A tryptophan on one of the target's helices offered a broad aromatic surface at this binding site, with other hydrophobic residues and several charged side chains nearby. The target was a bacterial O-methyltransferase, and the binder was a 75-residue minibinder. Every structure and outcome described here was predicted by a model, and none has been checked in the lab.

Target sequence: MARYDGKLLFKLIVDNNYKNAVEIGTSTGHSGIWIAWALSKTGGKLITFEIDERRYRQALENFKAAGLSDYVEARLGNARELVPKLKGEYDFVFSDADKNWYTNYFKVMAPKLKIGGCFTAHNISKHGGYYGTGEFLHYVESLPNFKTSVDDGGGGVSISYKTAKP

Starting binder: DDDDDDDDDDDSKERAITLAMEFLIEFLFDVQDNPSGYGSGLSPEERRKLLRDALKDFLSEEGITLDEFYKEMPR

In silico complex, binder last:
Amino acid sequence: MARYDGKLLFKLIVDNNYKNAVEIGTSTGHSGIWIAWALSKTGGKLITFEIDERRYRQALENFKAAGLSDYVEARLGNARELVPKLKGEYDFVFSDADKNWYTNYFKVMAPKLKIGGCFTAHNISKHGGYYGTGEFLHYVESLPNFKTSVDDGGGGVSISYKTAKP
Amino acid sequence: DDDDDDDDDDDSKERAITLAMEFLIEFLFDVQDNPSGYGSGLSPEERRKLLRDALKDFLSEEGITLDEFYKEMPR
């Protein structure tokens, strides 16, 4: 993950005072640490999902090494099954796994986002892109109740702010 | 010209803590992802110590202690 993208996620959370974050795809915790660090300043918490047990355990160690364990609830499992079961309301989502499911994750999470919250996705390009990401970008850009932009200063991040109920 | 430097000193400390956290993140993943680096074969405890020692050295150049750094991280 590029440093630019980590700083972007951090700034989004701090500037909007987000507190209830979800990350889809923990991996070894790189993006999760940027998000959790921002949440340490807002008093918030991250729920993050990783399907691979080895990456999950490494991520737990990395959160601990960074002093950020209190701001992260890491969950081992298949996000396709676990994310729809999330209860409550959230204000920030970072989608970075299972790129052909970005649209599905968006559709599940959008009703759970507060107005003013945002859904972000990694590795998005305005010129097409990685497998499944072009379809996702087209879909979210078509929605009247979201404002979507792409920040391509790093690896490409779409940012979709919820502006109204559907 | 407003010479209210107390705010500038607080901004400098906050900036130094931000740079220290950025250093910590980069060092952590460089150690993890570099198979020829220092992190190869370390236990989790040894890796945390390596990280803490490197962070302490970085912070000392800014006149900040580890205790001050962790105190600035909300819990």

That tryptophan was the target's W37. In the starting design, the binder's first helix lay across it, the second helix reached the target's E61, K64 and A65, and the end of the chain met the target's S40, L68 and Y71. A script chose the mutations, and each variant was compared with the working design, the best one found up to that point.

## Variant 1: F29V

F29V, in the binder's first helix, was far inferior by the score. The phenylalanine had rested against the target's T28, G29, H30, I33 and N62, and with valine the model could no longer place the binder with confidence. A short, branched side chain probably could not span the surface that the ring had covered.

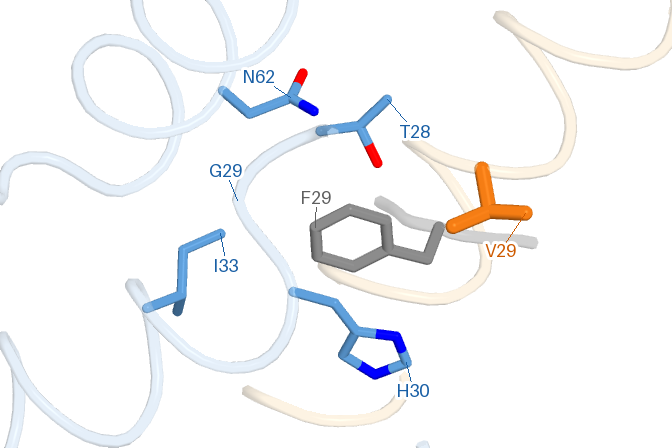
F29V near the target's T28, G29, H30, I33 and N62, with the old side chain in gray, the new one in orange and target residues in blue. Only one of the repeated predictions is pictured each time, with dashes for its possible hydrogen bonds; the discussion ignores those that don't recur across predictions.

## Variant 2: L51F

In the second helix, L51F proved inferior by the score. The leucine had touched the target's A65, while the phenylalanine version gave no reliable model of the complex. Both residues are hydrophobic, so the difficulty may have been shape, with too little room for a rigid ring beside the target's helix.

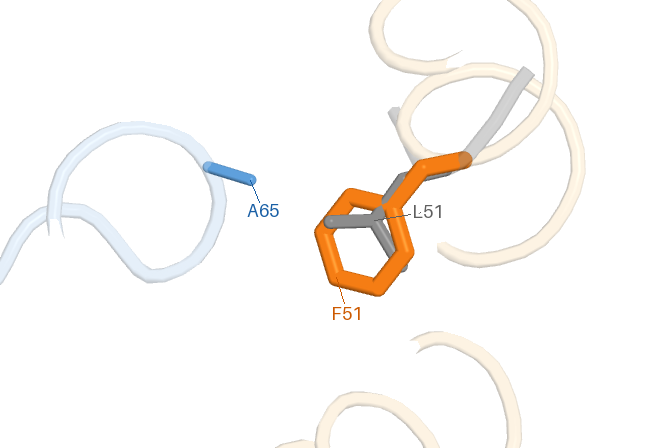
L51F beside the target's A65.

## Variant 3: L28D

By the score, L28D was far inferior to the working design. This first-helix leucine had lain against the target's N62, and aspartate left the binder's position uncertain. Shielding a carboxylate from water is costly unless it finds good partners, which may explain why it was a poor substitute for a nonpolar side chain.

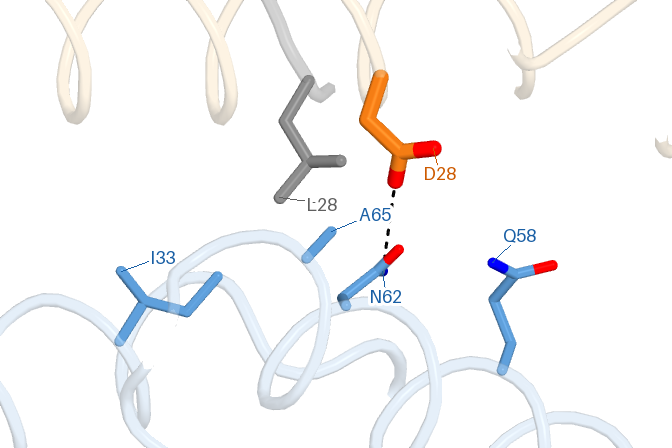
L28D with the target's I33, Q58, N62 and A65.

## Variant 4: R48Q

R48Q, in the second helix, came out about level by the score. The arginine had formed a salt bridge with the target's E61 and touched K64 and A65, though its positive charge sat close to that of K64. Glutamine only grazed A65. Losing an attraction and a repulsion together may have roughly balanced out. The working design kept R48.

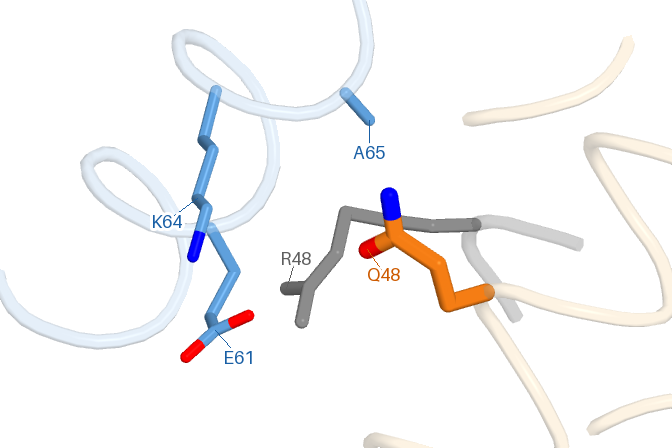
R48Q near the target's E61, K64 and A65.

## Variant 5: R47M

One position earlier, R47M was inferior by the score. Neither arginine nor methionine made a lasting contact with the target. Elsewhere, however, the binder's F29 lost its contact with the target's N62, and the binder's Q32 stopped resting against the target's T28. The effect seemed indirect, perhaps a small shift in how the first helix was seated.

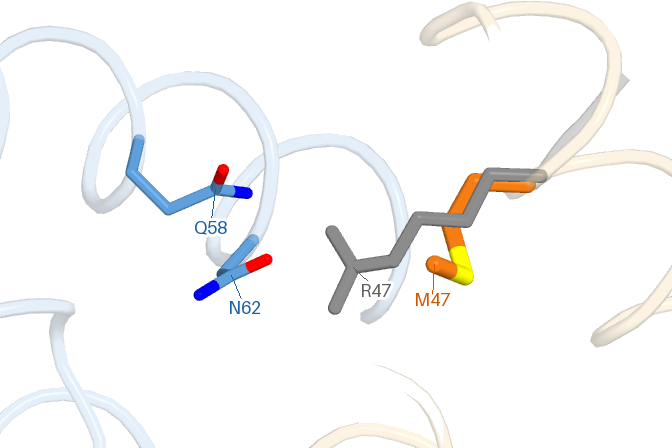
R47M with the target's Q58 and N62.

## Variant 6: F29H

F29H was inferior by the score. Histidine kept a flat ring where phenylalanine had met the target's T28, G29, H30, I33 and N62, yet no dependable binding arrangement emerged. The setback was smaller than with valine, suggesting that a ring helped but that this smaller, more polar one could not fully replace phenylalanine.

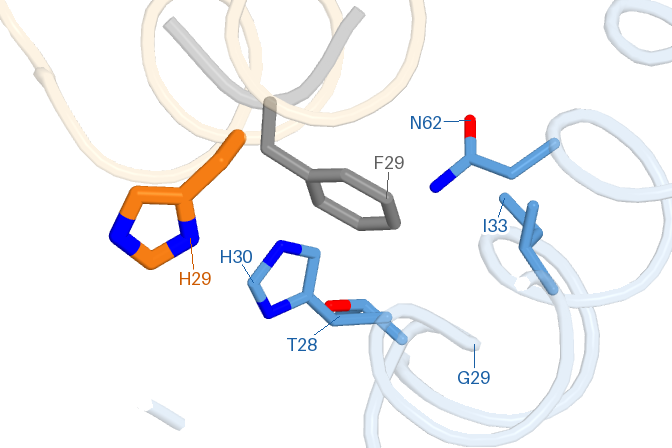
F29H among the target's T28, G29, H30, I33 and N62.

## Variant 7: E22R

The charge reversal E22R, in the first helix, was far inferior by the score. The glutamate had made a salt bridge with the target's K7 and lain against W34 and W37. With arginine, the model did not settle on a placement. A positive side chain facing K7, with the target's R3 also nearby, probably turned attraction into repulsion.

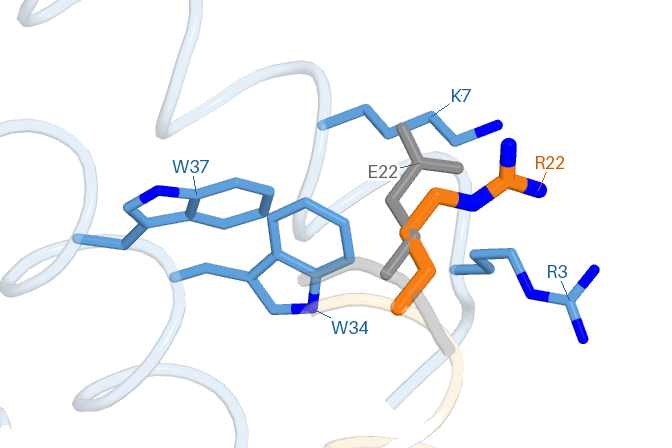
E22R near the target's R3, K7, W34 and W37.

## Variant 8: L28N

The score placed L28N as far inferior. Leucine's contact with the target's N62 gave way to a complex that could not be modelled reliably. Asparagine resembles aspartate but is neutral, so charge alone could not account for both results. The loss of leucine's hydrophobic surface was a more likely common cause.

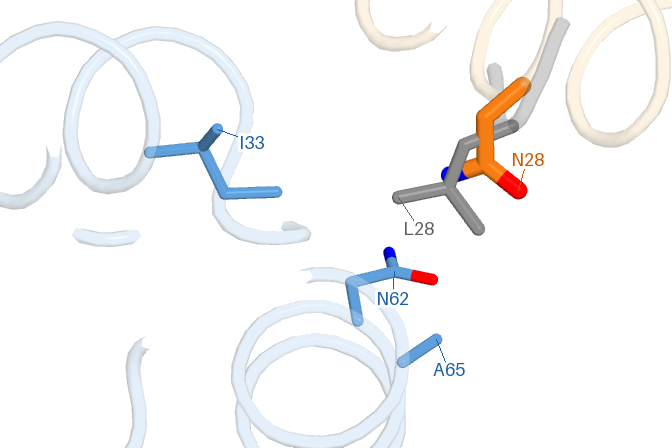
L28N with the target's I33, N62 and A65.

## Variant 9: L28F

L28F was far inferior by the score as well. Phenylalanine kept a nonpolar group where leucine had met the target's N62, but the binder's placement was again doubtful. Taken together, the substitutions at this position suggested a need for both leucine's hydrophobicity and its particular size and shape.

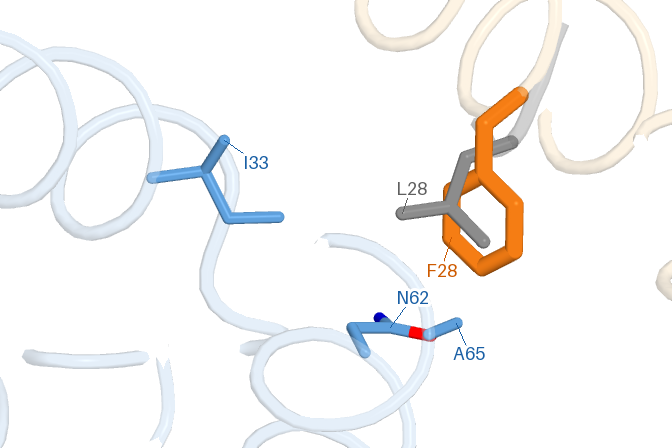
L28F with the target's I33, N62 and A65.

## Variant 10: M21V

Also in the first helix, M21V turned out far inferior by the score. Methionine had reached the target's W37 and L68, whereas valine produced no trustworthy complex. Methionine's long, flexible chain can mould itself to an aromatic face. Valine was probably too short to do so, and it is also less suited to a helix.

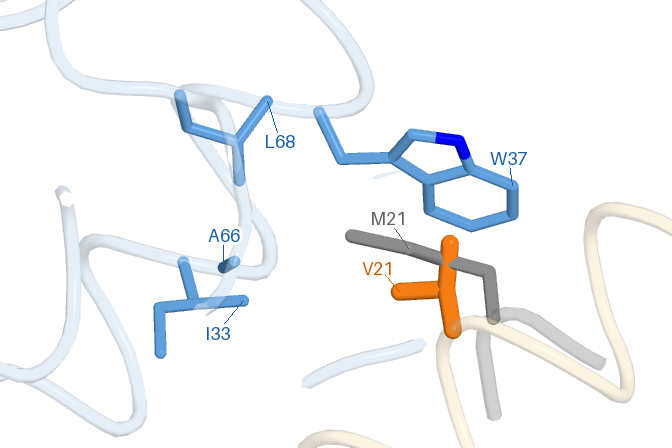
M21V near the target's I33, W37, A66 and L68.

## Variant 11: M21L

Measured against the working design, M21L was far inferior by the score. Leucine is close to methionine in volume and is comfortable in helices, yet the model could not confidently dock this variant either. Since both replacements were hydrophobic and branched, the fit against the target's W37 and L68 seemed to depend on methionine's slender reach.

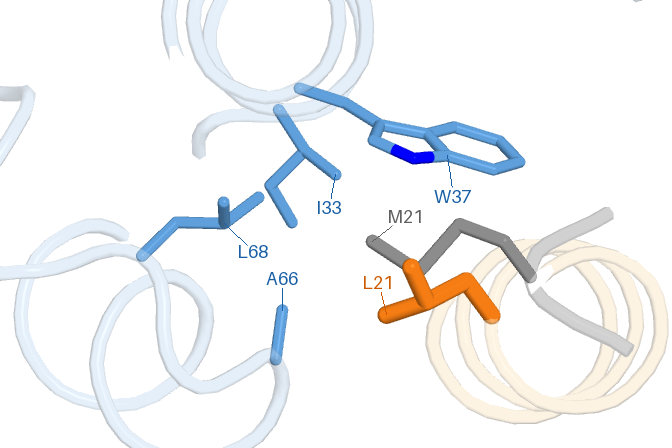
M21L near the target's I33, W37, A66 and L68.

## Variant 12: A20G

A20G, in the first helix, was superior by the score and became the working design. Neither residue had a persistent contact with the target, so the contacts did not explain the gain. Glycine usually makes a helix less stable, though removing a methyl group might here have let the binder's helices settle differently.

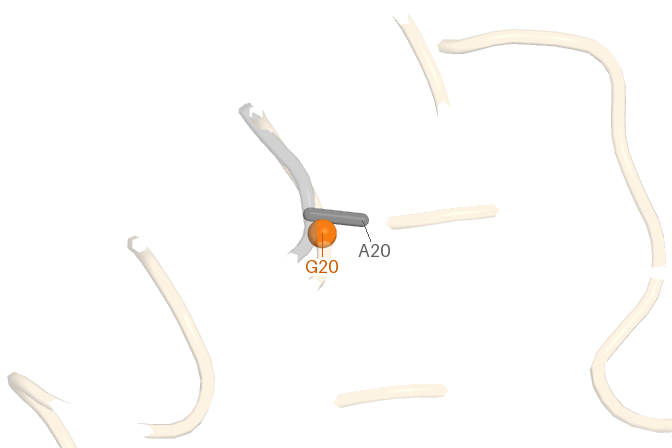
A20G, with no target residue close enough to be drawn.

## Variant 13: I25Q

Made on the design carrying G20, I25Q was far inferior by the score. This first-helix isoleucine had nestled against the target's I33, W34 and W37, and glutamine left the complex without a well-defined arrangement. Those nonpolar side chains offer an amide little in exchange for the water it gives up, a plausible reason for the drop.

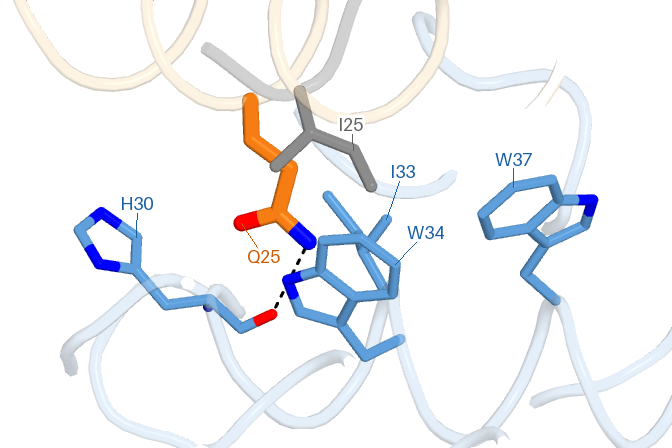
I25Q among the target's H30, I33, W34 and W37.

## Variant 14: F29Y

F29Y was roughly tied with the working design by the score. Phenylalanine had been touching the target's G29, H30, I33 and N62. Tyrosine lay against T28, H30, I33 and N62, and formed hydrogen bonds to N62 and to the backbone of T28, G29 and H30. The binder's P44 also came into contact with the target's E61.

The new hydrogen bonds may only have repaid the cost of taking a hydroxyl out of water. Alongside valine and histidine, this result pointed to the six-membered aromatic ring as the feature that mattered. The working design retained F29.

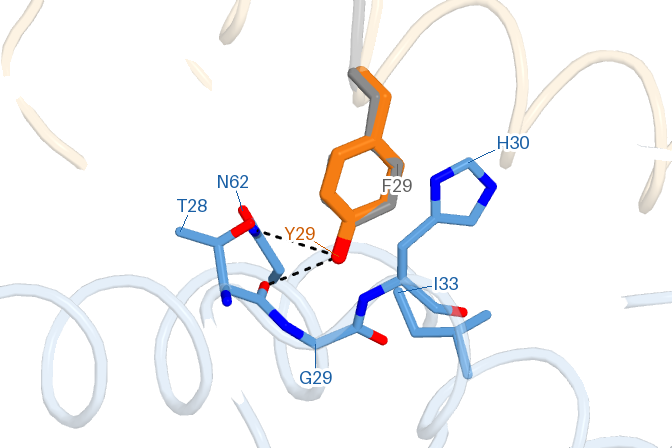
F29Y among the target's T28, G29, H30, I33 and N62.

## Variant 15: P74T

In the loop at the binder's C-terminus, P74T was far superior by the score. Proline had touched the target's S40 and Y71 and made a backbone hydrogen bond to Y71. Threonine kept only the S40 contact, but the binder's neighbouring M73 gained backbone hydrogen bonds to the target's W37 and K41.

Proline restricts both its own backbone and that of the preceding residue, so replacing it may have freed the tail to lie more favorably against the end of the target's helix. T74 joined G20 in the working design.

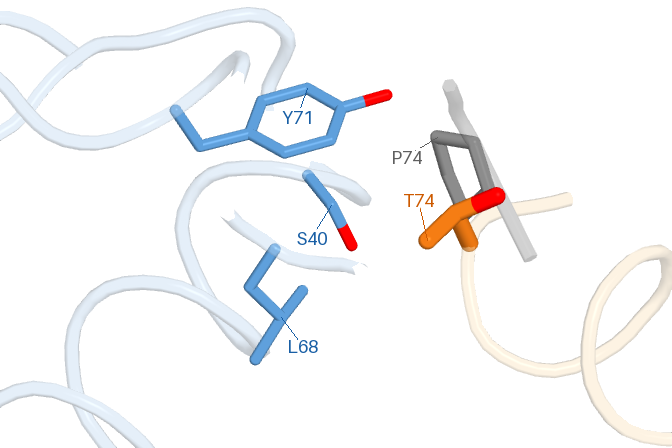
P74T near the target's S40, L68 and Y71.

## Variant 16: E72D

E72D, in the third helix, left the score essentially unchanged. Glutamate had only brushed the target's K41, and aspartate did likewise. Shortening a side chain while keeping its charge apparently mattered little at such a marginal contact, and E72 stayed.

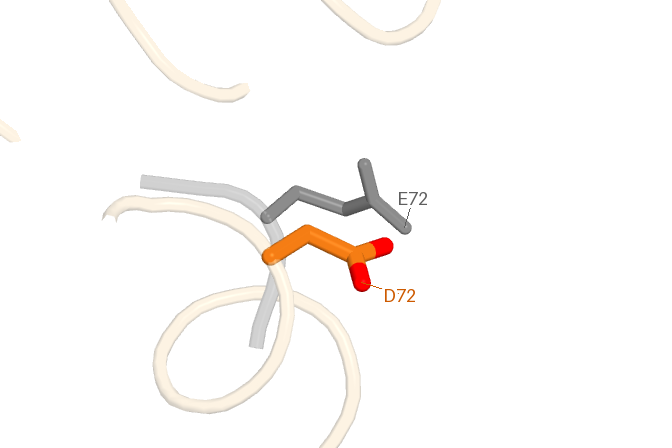
E72D, with no target residue near enough to be drawn.

## Variant 17: I17V

By the score, I17V was about equal to the working design. This first-helix isoleucine had made only a glancing contact with the target's W37, and the shorter valine had no consistent contact at all. That touch seemed to contribute little. The mutation was not carried forward.

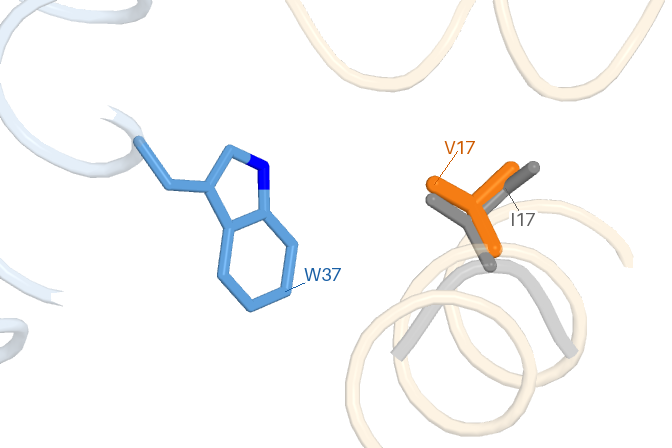
I17V beside the target's W37.

## Variant 18: E26D

E26D, in the first helix, was superior by the score and was adopted into the working design. Glutamate and aspartate each formed a salt bridge with the target's R3, and with aspartate the binder's L28 gained a contact with the target's A65. The shorter side chain may have seated the helix a little differently while preserving the charge pair, although the contacts did not establish that.

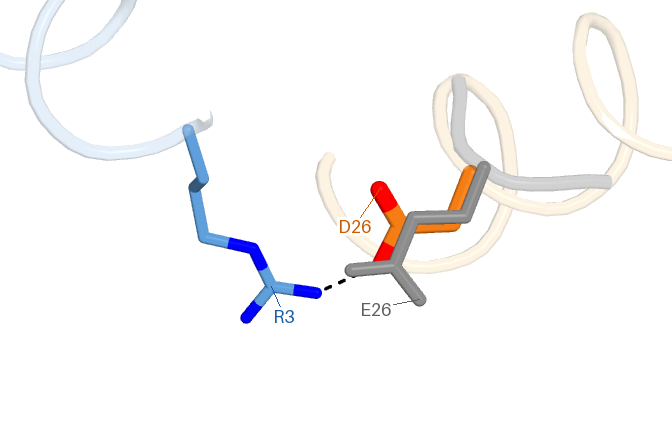
E26D beside the target's R3.

## The resulting design

The best design overall combined A20G, P74T and E26D. It was far superior to the starting binder by the score, and its interface was predicted with confidence.

Final binder: DDDDDDDDDDDSKERAITLGMEFLIDFLFDVQDNPSGYGSGLSPEERRKLLRDALKDFLSEEGITLDEFYKEMTR

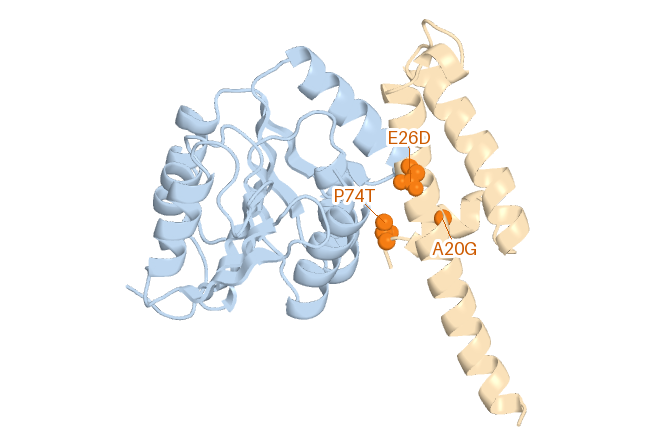
The whole final complex, with the target in pale blue, the binder in pale orange and the side chains that differ from the start as orange spheres.

## What this target wants

The predictions favored a closely fitted hydrophobic face on the binder's first helix. That meant unbranched M21 against the target's W37, nonpolar I25 against H30, I33 and W34, and L28 against N62 and A65. Position 29 needed a phenylalanine or tyrosine ring over the target's T28 to H30, I33 and N62. In the second helix, leucine was preferred to phenylalanine at position 51, next to the target's A65. The binder's T18, L24, Q32 and Y70 also contacted the target in the final model, but were never varied.

Opposite the target's R3 and K7, the predictions favored acidic side chains, with glutamate at binder position 22 and aspartate at 26. At the C-terminus they favored threonine over proline at 74, with the backbone of M73 hydrogen-bonded to the target's W37 and K41. Away from direct contact, glycine was preferred to alanine at 20 and arginine to methionine at 47. Positions 17, 48 and 72 tolerated the substitutions tried.

The changes to avoid, according to the predictions, were a positive charge at binder position 22, polar residues at 25 or 28, branched replacements for M21, a smaller side chain at 29, and a bulky ring at 28 or 51.